A binding site made almost entirely of loops poses an awkward chemical problem. The one considered here, on a peptidoglycan-recognition protein from the scallop Argopecten irradians, mixes flexible, positively charged arginines with aromatic rings, asparagines and exposed backbone. A binder has to cover that surface while compensating its polar groups for the water they lose.

The starting point was a helical minibinder of 63 residues, and each design was made by swapping residues in the best one so far, called the parent. Every structure here was modeled, and every binding outcome is a prediction from those models rather than a measurement.

Target sequence: MGFSLIVGGTSDRICDNIHVISRDDWGARSPTTRSGLSDPVNMFLVHHTATDTCDDVSSCSSILRGIQNYHINNKEWSDIGYSFLIGGDGQVYEGRGWGVVGAHTYNYNRRGYAVSFIGNFETTLPSTRARNAARALIQCGVDKGHINEDYTLHGHRDADRRVHPTVCPGQRLYDEISTWPHFDSNVPR

Starting binder: MTNEEAEAYYEKMMEKTNKMTDEEFLAFSKKNPKLVRILEALDEQAFESERRKKILKELRELL

Modelled complex:
């Protein structure tokens, strides 16, 4: 919530200012099936795609189609695994969306939503626009009742067990989100 | 074992393993590598998918 927003505005106005690039707009394939997820959830997970970055709708959409193809064709998943993705252009891209079980975080696909930053953020940070979009998306999820007010925020690595070690969402991005509200390196069990 | 029983076993094991410490889960995984692989695979698949049904059959055969 930047100072440039309407002074005295409520958090509901954050949702009014979020534009989500629809599945149709980025050229998503239809999911083969969907599993419903009962809102609200108690967790929100942060990932990175570990792909190249993108800075406009055209290049971000191309990367999304590639990720979706990999998830559907190679992993035999029903759809792209994330709930939402965020490009270096600061746009939010619709993945599976709210109300749908993901394929992003082992043991937690049915307990939380996830955003993935498009890029590899081991040594670099997503753009300011991308980080602001993620925070706004999460707050919108809380305001709309998708996410509990007392939710916990985690990086993918926090939920990953030693059997499936990951550096996701990348060390530099992880250090950043560790400063965000609700961050907890300990996932609920 | 029936498919219903295998599904119940999956749900029970996901709950049980989720409550383990990291150290307990690592030890469990080393003792039960095929089971853990199957649980992970079931967790990744949408409910009622044809792929999930095939993996559920693998669980039945393991047990």
């Amino acid at each position: 919530m930047g100072f440039s927003l309407i002074v005295g505005g409520t958090s509901d106005r954050i949702c009014d200012n979020i534009h989500v690039i629809s599945r149709d707009d980025w050229g998503a394939r239809s999911p083969t099936t969907r599993s419903g997820l009962s809102d609200p959830v108690n967790m929100f997970l942060v990932h990175h795609t570990a792909t190249d970055t993108c800075d406009d709708v055209s290049s971000c959409s191309s990367i999304l189609r590639g990720i979706q193809n990999y998830h559907i064709n190679n992993k035999e998943w029903s759809d792209i695994g994330y709930s939402f993705l965020i490009g270096g252009d600061g746009q939010v891209y619709e993945g599976r969306g709210w109300g749908v079980v993901g394929a992003h975080t082992y043991n937690y696909n049915r307990r939380g939503y996830a955003v993935s930053f498009i890029g590899n953020f081991e040594t670099t940070l997503p753009s300011t626009r991308a980080r602001n979009a993620a925070r706004a998306l999460i707050q919108c999820g809380v305001d709309k009742g998708h996410i509990n007010e007392d939710y916990t925020l985690h990086g993918h690595r926090d939920a990953d067990r030693r059997v499936h070690p990951t550096v996701c969402p990348g060390q530099r991005l992880y250090d950043e989100i560790s400063t965000w509200p609700h961050f907890d390196s300990n996932v609920p069990r | 074992m029936t498919n219903e029983e295998a599904e119940a076993y999956y749900e029970k094991m996901m709950e049980k393993t989720n409550k383990m410490t990291d150290e307990e889960f690592l030890a469990f995984s080393k003792k039960n590598p095929k089971l853990v692989r199957i649980l992970e695979a079931l967790d990744e698949q949408a409910f009622e998918s044809e792929r999930r049904k095939k993996i559920l059959k693998e669980l039945r055969e393991l047990l």

## Design 1: Y10F

Computed binding went down with Y10F, in the binder's first helix. The tyrosine had formed a hydrogen bond with target R110, whereas phenylalanine made no lasting contact. The two differ only by a hydroxyl, so that group was probably what connected this position to the target. The parent kept Y10.

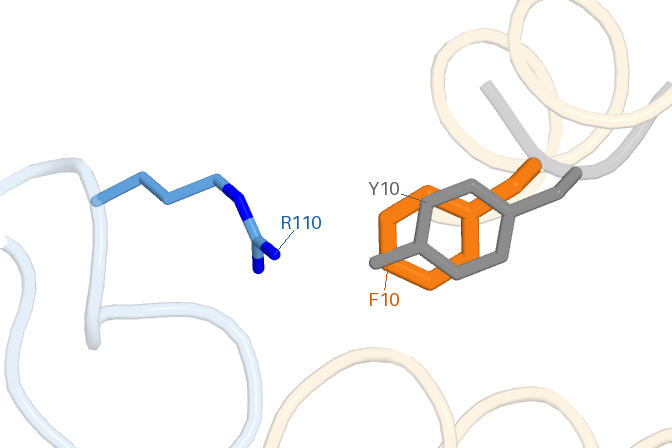
Binder swap Y10F beside target R110, with the old side chain in gray, the new one in orange and the target in blue. Dashes in these pictures mark polar contacts in a single prediction; the text goes by what most predictions agree on, which may be fewer bonds.

## Design 2: N18D

N18D, near the end of the first helix, was predicted to weaken binding sharply. The asparagine had hydrogen-bonded to target N107 and Y108, rested against N107 and R189, and reached R161 through its backbone. With aspartate, the binder could not be placed reliably. Aspartate has a similar shape but is charged and cannot donate side-chain hydrogen bonds, which may have suited this spot poorly despite the nearby arginines.

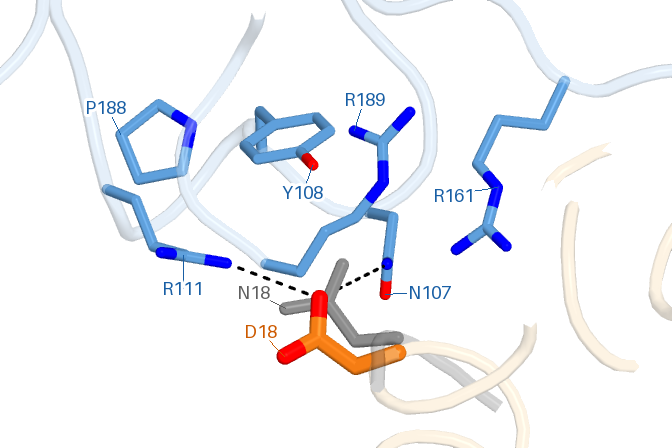
Binder swap N18D with target N107, Y108, R161 and R189.

## Design 3: M14Y/T21S/E44N

The predicted effect of M14Y/T21S/E44N was positive, and this design became the parent. In the first helix, M14 had lain against target Y106 and N107. Tyrosine instead touched N107 and R110 and added a hydrogen bond to the N107 backbone. In the third helix, N44 gave up the glutamate's hydrogen bond to target W77 but stayed against that residue, reached A103 and hydrogen-bonded to N109. Binder loop position 21 only grazed target R161, before and after.

Other contacts shifted too. Binder E40 gained a salt bridge to target R162, binder D22 traded its salt bridge with target R161 for simple packing, and binder N18 lost its hydrogen bond to target N107 and its contact with R189. The new hydrogen bonds plausibly helped, but no single swap can take the credit.

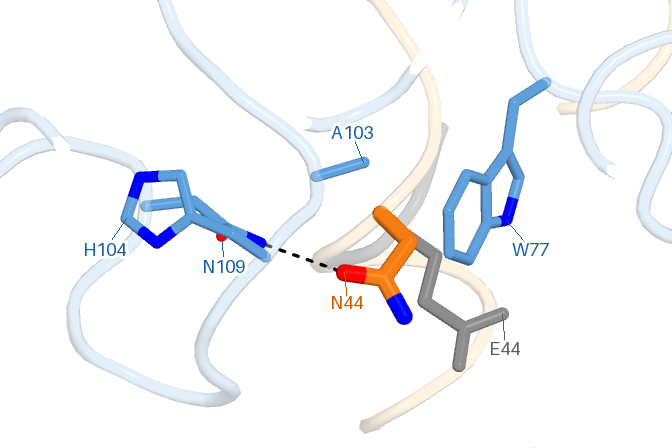
Binder swap E44N with target W77, A103, H104 and N109.

## Design 4: T17D

With T17D, computed binding fell steeply. In the parent, this first-helix residue had hydrogen-bonded to target R161 through its backbone, and the variant gave no dependable model of the complex. A backbone bond does not require threonine, so that contact alone does not explain the loss. Aspartate's charge or its poor fit in helices may have contributed.

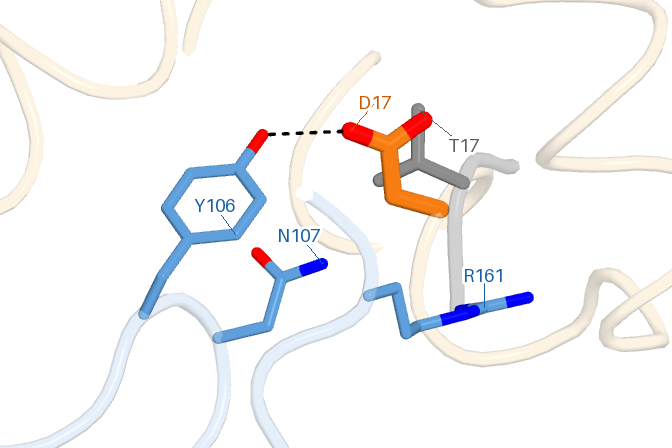
Binder swap T17D near target Y106, N107 and R161.

## Design 5: N18M

N18M was predicted to strengthen binding and was carried forward. In this parent, the asparagine was left resting against target N107 alone. Methionine kept that contact and extended to target Y108 and R189. Its long, flexible, nonpolar side chain can settle against an aromatic ring and an arginine's carbon stem, which probably suited the spot better than a short amide or acid.

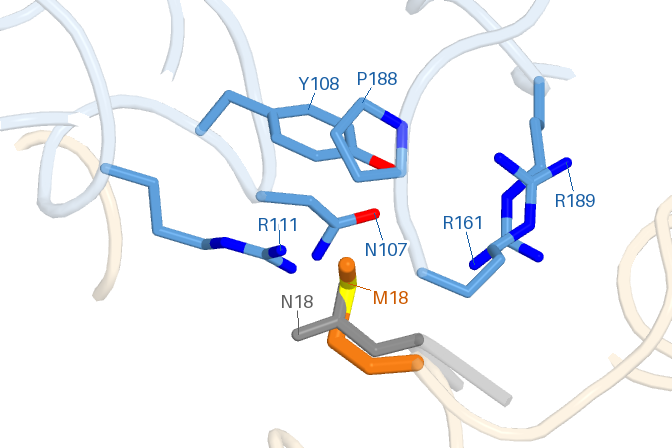
Binder swap N18M with target N107, Y108, R161 and R189.

## Design 6: Y14F/M18D/S21T

Y14F/M18D/S21T was expected to be a much weaker binder, and it settled into no trustworthy position on the target. The swaps removed the hydroxyl from Y14, which had hydrogen-bonded to the backbone of target N107, and put a charge where M18 had covered target N107, Y108 and R189. Binder S21 had made only glancing contact. Aspartate at 18 is a natural suspect after N18D, although this design did not isolate it.

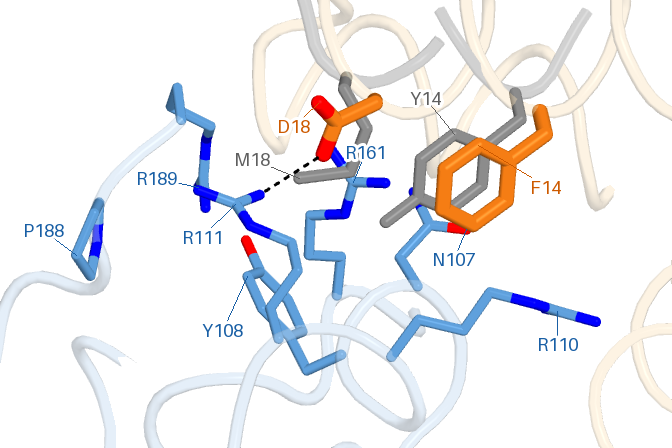
Binder swaps M18D and Y14F with target N107, Y108, R110 and R189.

## Design 7: M18L/M20R/F47M

M18L/M20R/F47M had a strongly negative predicted effect. Leucine at 18 still met target N107 and Y108 but no longer reached R189. In the binder loop that follows, R20 kept the backbone hydrogen bond to target R161 and added one to R189. In a later loop, F47 had made a backbone hydrogen bond to target S35, which M47 merely brushed.

The lost contacts could have mattered, as could bringing a positive charge toward the target's arginines. Their shares cannot be separated, and none of the swaps was kept.

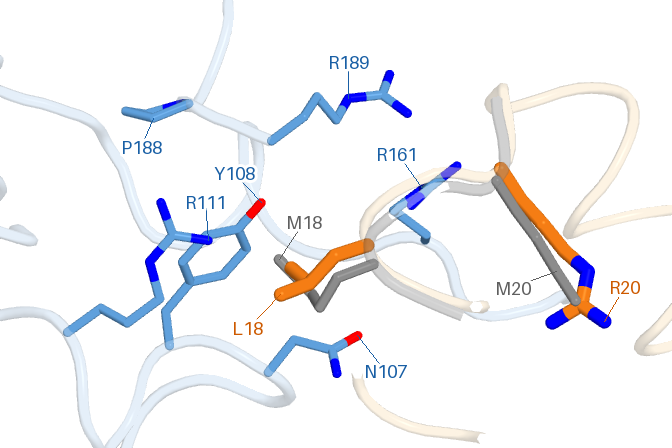
Binder swaps M18L and M20R with target N107, Y108, R161 and R189.

## Design 8: E40D

E40D, in the third helix, sent computed binding far down. Glutamate had leaned on target Y106 while forming a salt bridge with R162, and the aspartate variant yielded no reliable complex. The charge was unchanged, which suggests that glutamate's extra methylene mattered, either for positioning the acid or for favoring a helix.

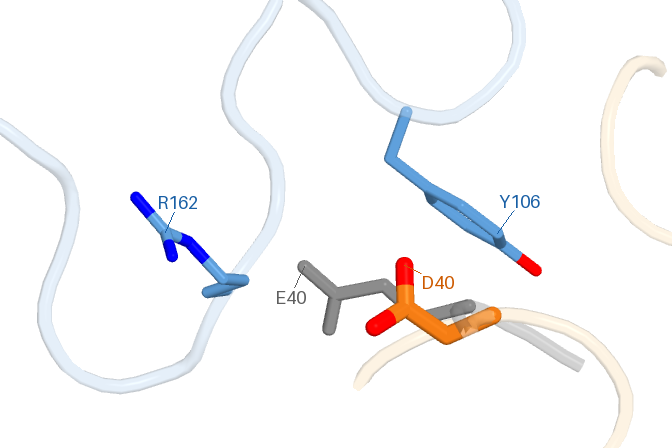
Binder swap E40D with target Y106 and R162.

## Design 9: Y14M/M18N/N44E

Y14M/M18N/N44E was predicted to weaken binding greatly. It restored the starting sequence everywhere except S21. M14 returned to target Y106 and N107 without the bond to the N107 backbone, N18 hydrogen-bonded to target N107, Y108 and R189, and E44 regained its bond to target W77 while losing A103 and N109. Elsewhere, binder D22 moved its salt bridge from target R189 to R161, and binder L26 lost touch with target V163.

The result supported keeping Y14, M18 and N44 as a group. The added hydrogen bonds at 18 did not make up the difference, perhaps because such bonds largely replace ones already made with water.

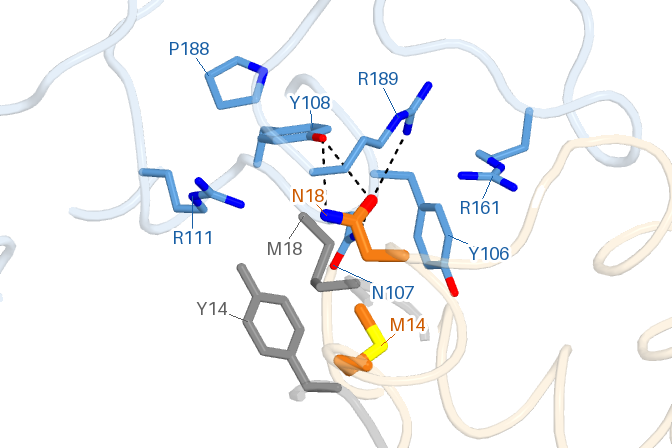
Binder swaps M18N and Y14M with target Y106, N107, Y108 and R189.

## Design 10: D22Q

Computed binding dropped a long way with D22Q, in the second helix. Aspartate had sat against target R161 and formed a salt bridge with R189. Glutamine stayed against R161 and hydrogen-bonded to its side chain and backbone, and binder S21 gained a backbone bond to the same arginine. However, the R189 bridge disappeared, as did the one between binder E40 and target R162. Neutral hydrogen bonds were apparently a poor trade for those charge pairs.

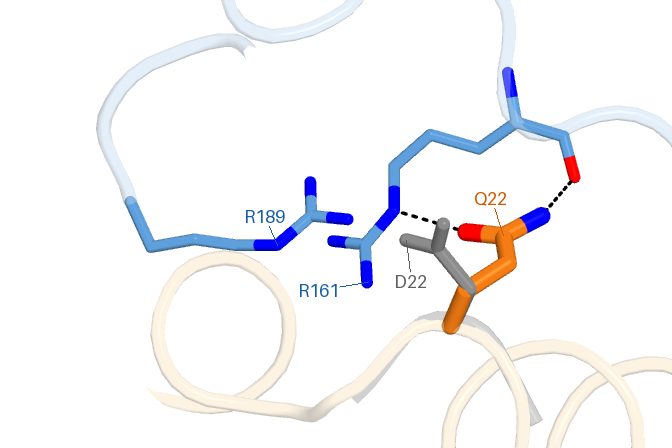
Binder swap D22Q with target R161 and R189.

## Design 11: S21N

S21N left computed binding essentially unchanged. Serine and asparagine both only skimmed target R161 from this binder loop, so there was probably little to gain or lose between small polar side chains. The parent kept serine.

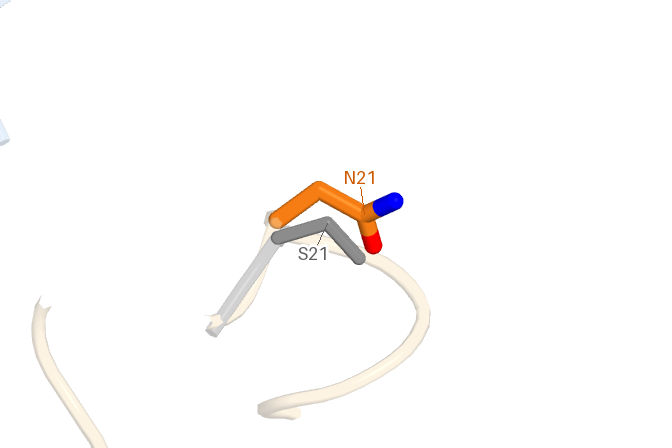
Binder swap S21N, with no target residue close enough to be drawn.

## Design 12: D43Q

The predicted effect of D43Q was large and negative. From the third helix, aspartate had rested on target Y106, hydrogen-bonded to the N107 backbone, and held N109 through both its side chain and its own backbone. No convincing bound arrangement emerged with glutamine. Such a network probably depends on a short hydrogen-bond acceptor, and glutamine changed length and charge together.

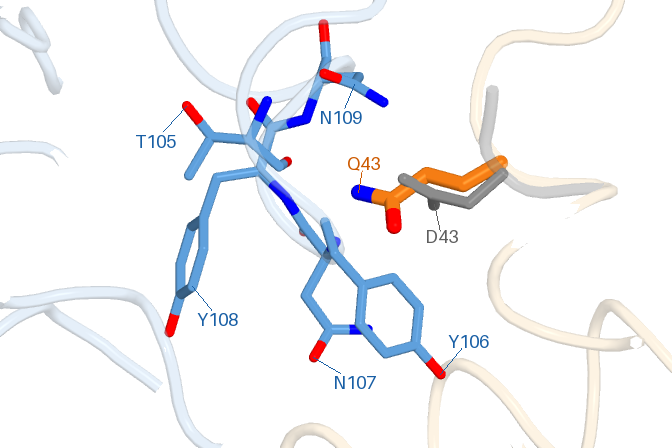
Binder swap D43Q, laid onto the parent's pose, with target T105, Y106, N107, Y108 and N109.

## Design 13: D22W

D22W was expected to make a far weaker binder, and its placement on the target was uncertain. Tryptophan removed the charge that had paired with target R189 and introduced a bulky ring where aspartate had met R161. Crowding may have played a part, but loss of the acid is the simplest explanation shared with D22Q.

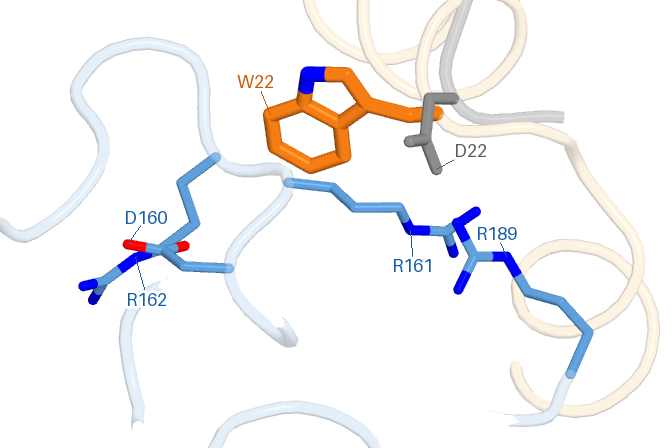
Binder swap D22W, laid onto the parent's pose, with target D160, R161, R162 and R189.

## Design 14: L39F

Computed binding went up with L39F, and this design became the parent. Both leucine and phenylalanine made only marginal contact with target Y106, so the contacts do not explain the gain. The larger ring might have steadied the third helix, which carries binder E40, D43 and N44, but that is conjecture.

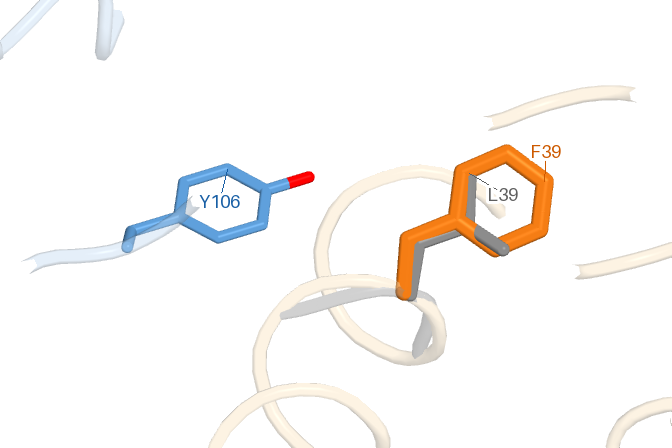
Binder swap L39F near target Y106.

## Design 15: A6L/F25V/L26K

A6L/F25V/L26K had a roughly neutral predicted effect and was not carried forward. Position 6, in the first helix, made no persistent target contact in either form. In the second helix, V25 still met target R161 and K26 still met target V163. Binder S29 gained contact with target R162 and a hydrogen bond to the V163 backbone, and binder V36 also reached R162. Meanwhile, binder D22 lost its packing against target R161, as did binder A46 against target T33. These gains and losses may have canceled out.

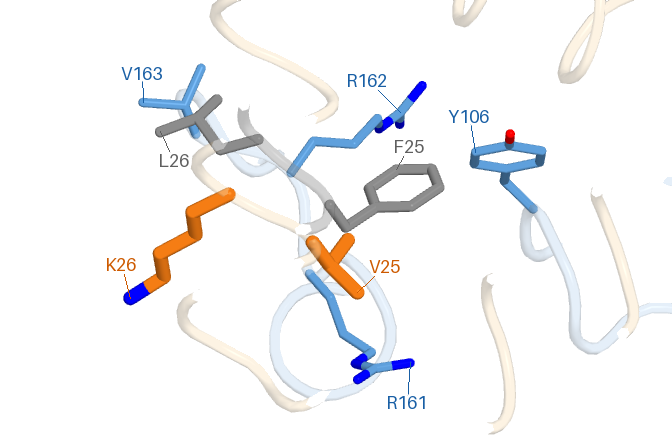
Binder swaps F25V and L26K with target Y106, R161, R162 and V163.

## Design 16: S49V

S49V was predicted to weaken binding severely. Serine, in the loop before the fourth helix, had scarcely contacted target T33, yet the valine variant could not be positioned with any certainty. So faint a contact does not account for the result. A branched, nonpolar side chain may have disturbed the shape of the loop.

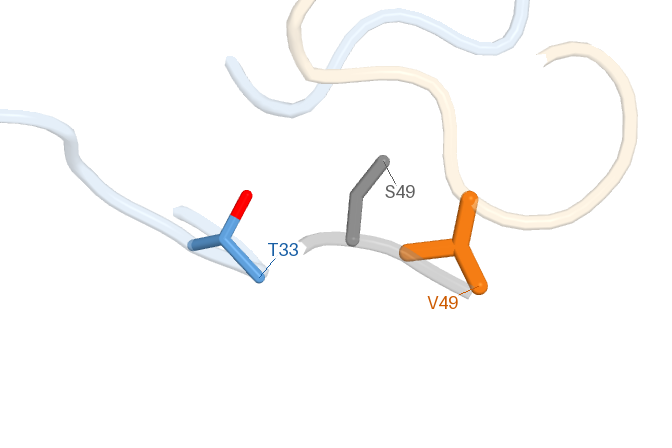
Binder swap S49V near target T33.

## Design 17: E40D

E40D, now made in the parent carrying F39, again lowered computed binding by a wide margin. This time the complex could be modeled, and aspartate retained both the contact with target Y106 and the salt bridge to R162. The contacts therefore leave the loss unexplained. The shorter side chain may have made them with poorer geometry, or made the helix less stable.

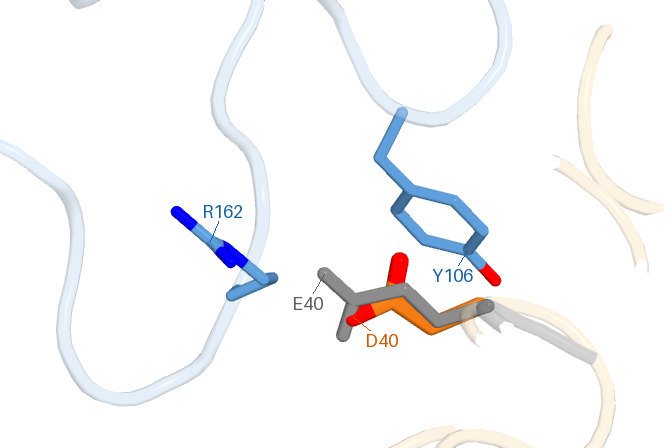
Binder swap E40D beside target Y106 and R162.

## The resulting binder

The best design overall was design 14, which differed from the start by M14Y/N18M/T21S/L39F/E44N. It was expected to be a much stronger binder than the starting sequence, and its interface was modeled with confidence.

Final binder: MTNEEAEAYYEKMYEKTMKMSDEEFLAFSKKNPKLVRIFEALDNQAFESERRKKILKELRELL

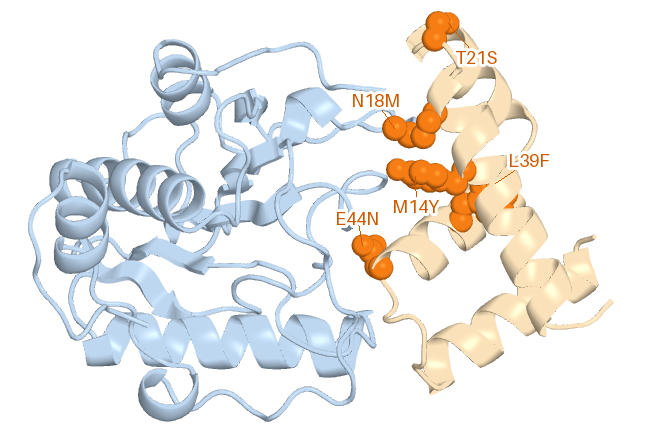
The whole final complex, with the target in pale blue, the binder in pale orange and the side chains that differ from the start as orange spheres.

## What this target wants

Along the target's Y106 to R110 loop, the predictions favored well-placed hydrogen bonds beside nonpolar packing. On the binder, that meant a short acid at 43 for target N107 and N109, and methionine at 18 lying across target N107, Y108 and R189. Tyrosine at 14 and asparagine at 44 bonded to the same loop, though they were only tested in combination. Tyrosine was also preferred to phenylalanine at 10 in the starting binder.

For the target's arginines, the predictions favored acids in particular places: binder D22 for target R189, and the longer binder E40 for target R162. The backbone at binder positions 17 and 20 held target R161. At the binder's margins, phenylalanine was favored at 39 and serine at 49, while 21 accepted either serine or asparagine.

The predictions argued against aspartate at binder positions 17 and 18, neutral replacements for D22 or D43, a shorter acid at 40, and valine at 49. Even on this arginine-rich surface, negative charge appeared to help only when its position and reach suited the site.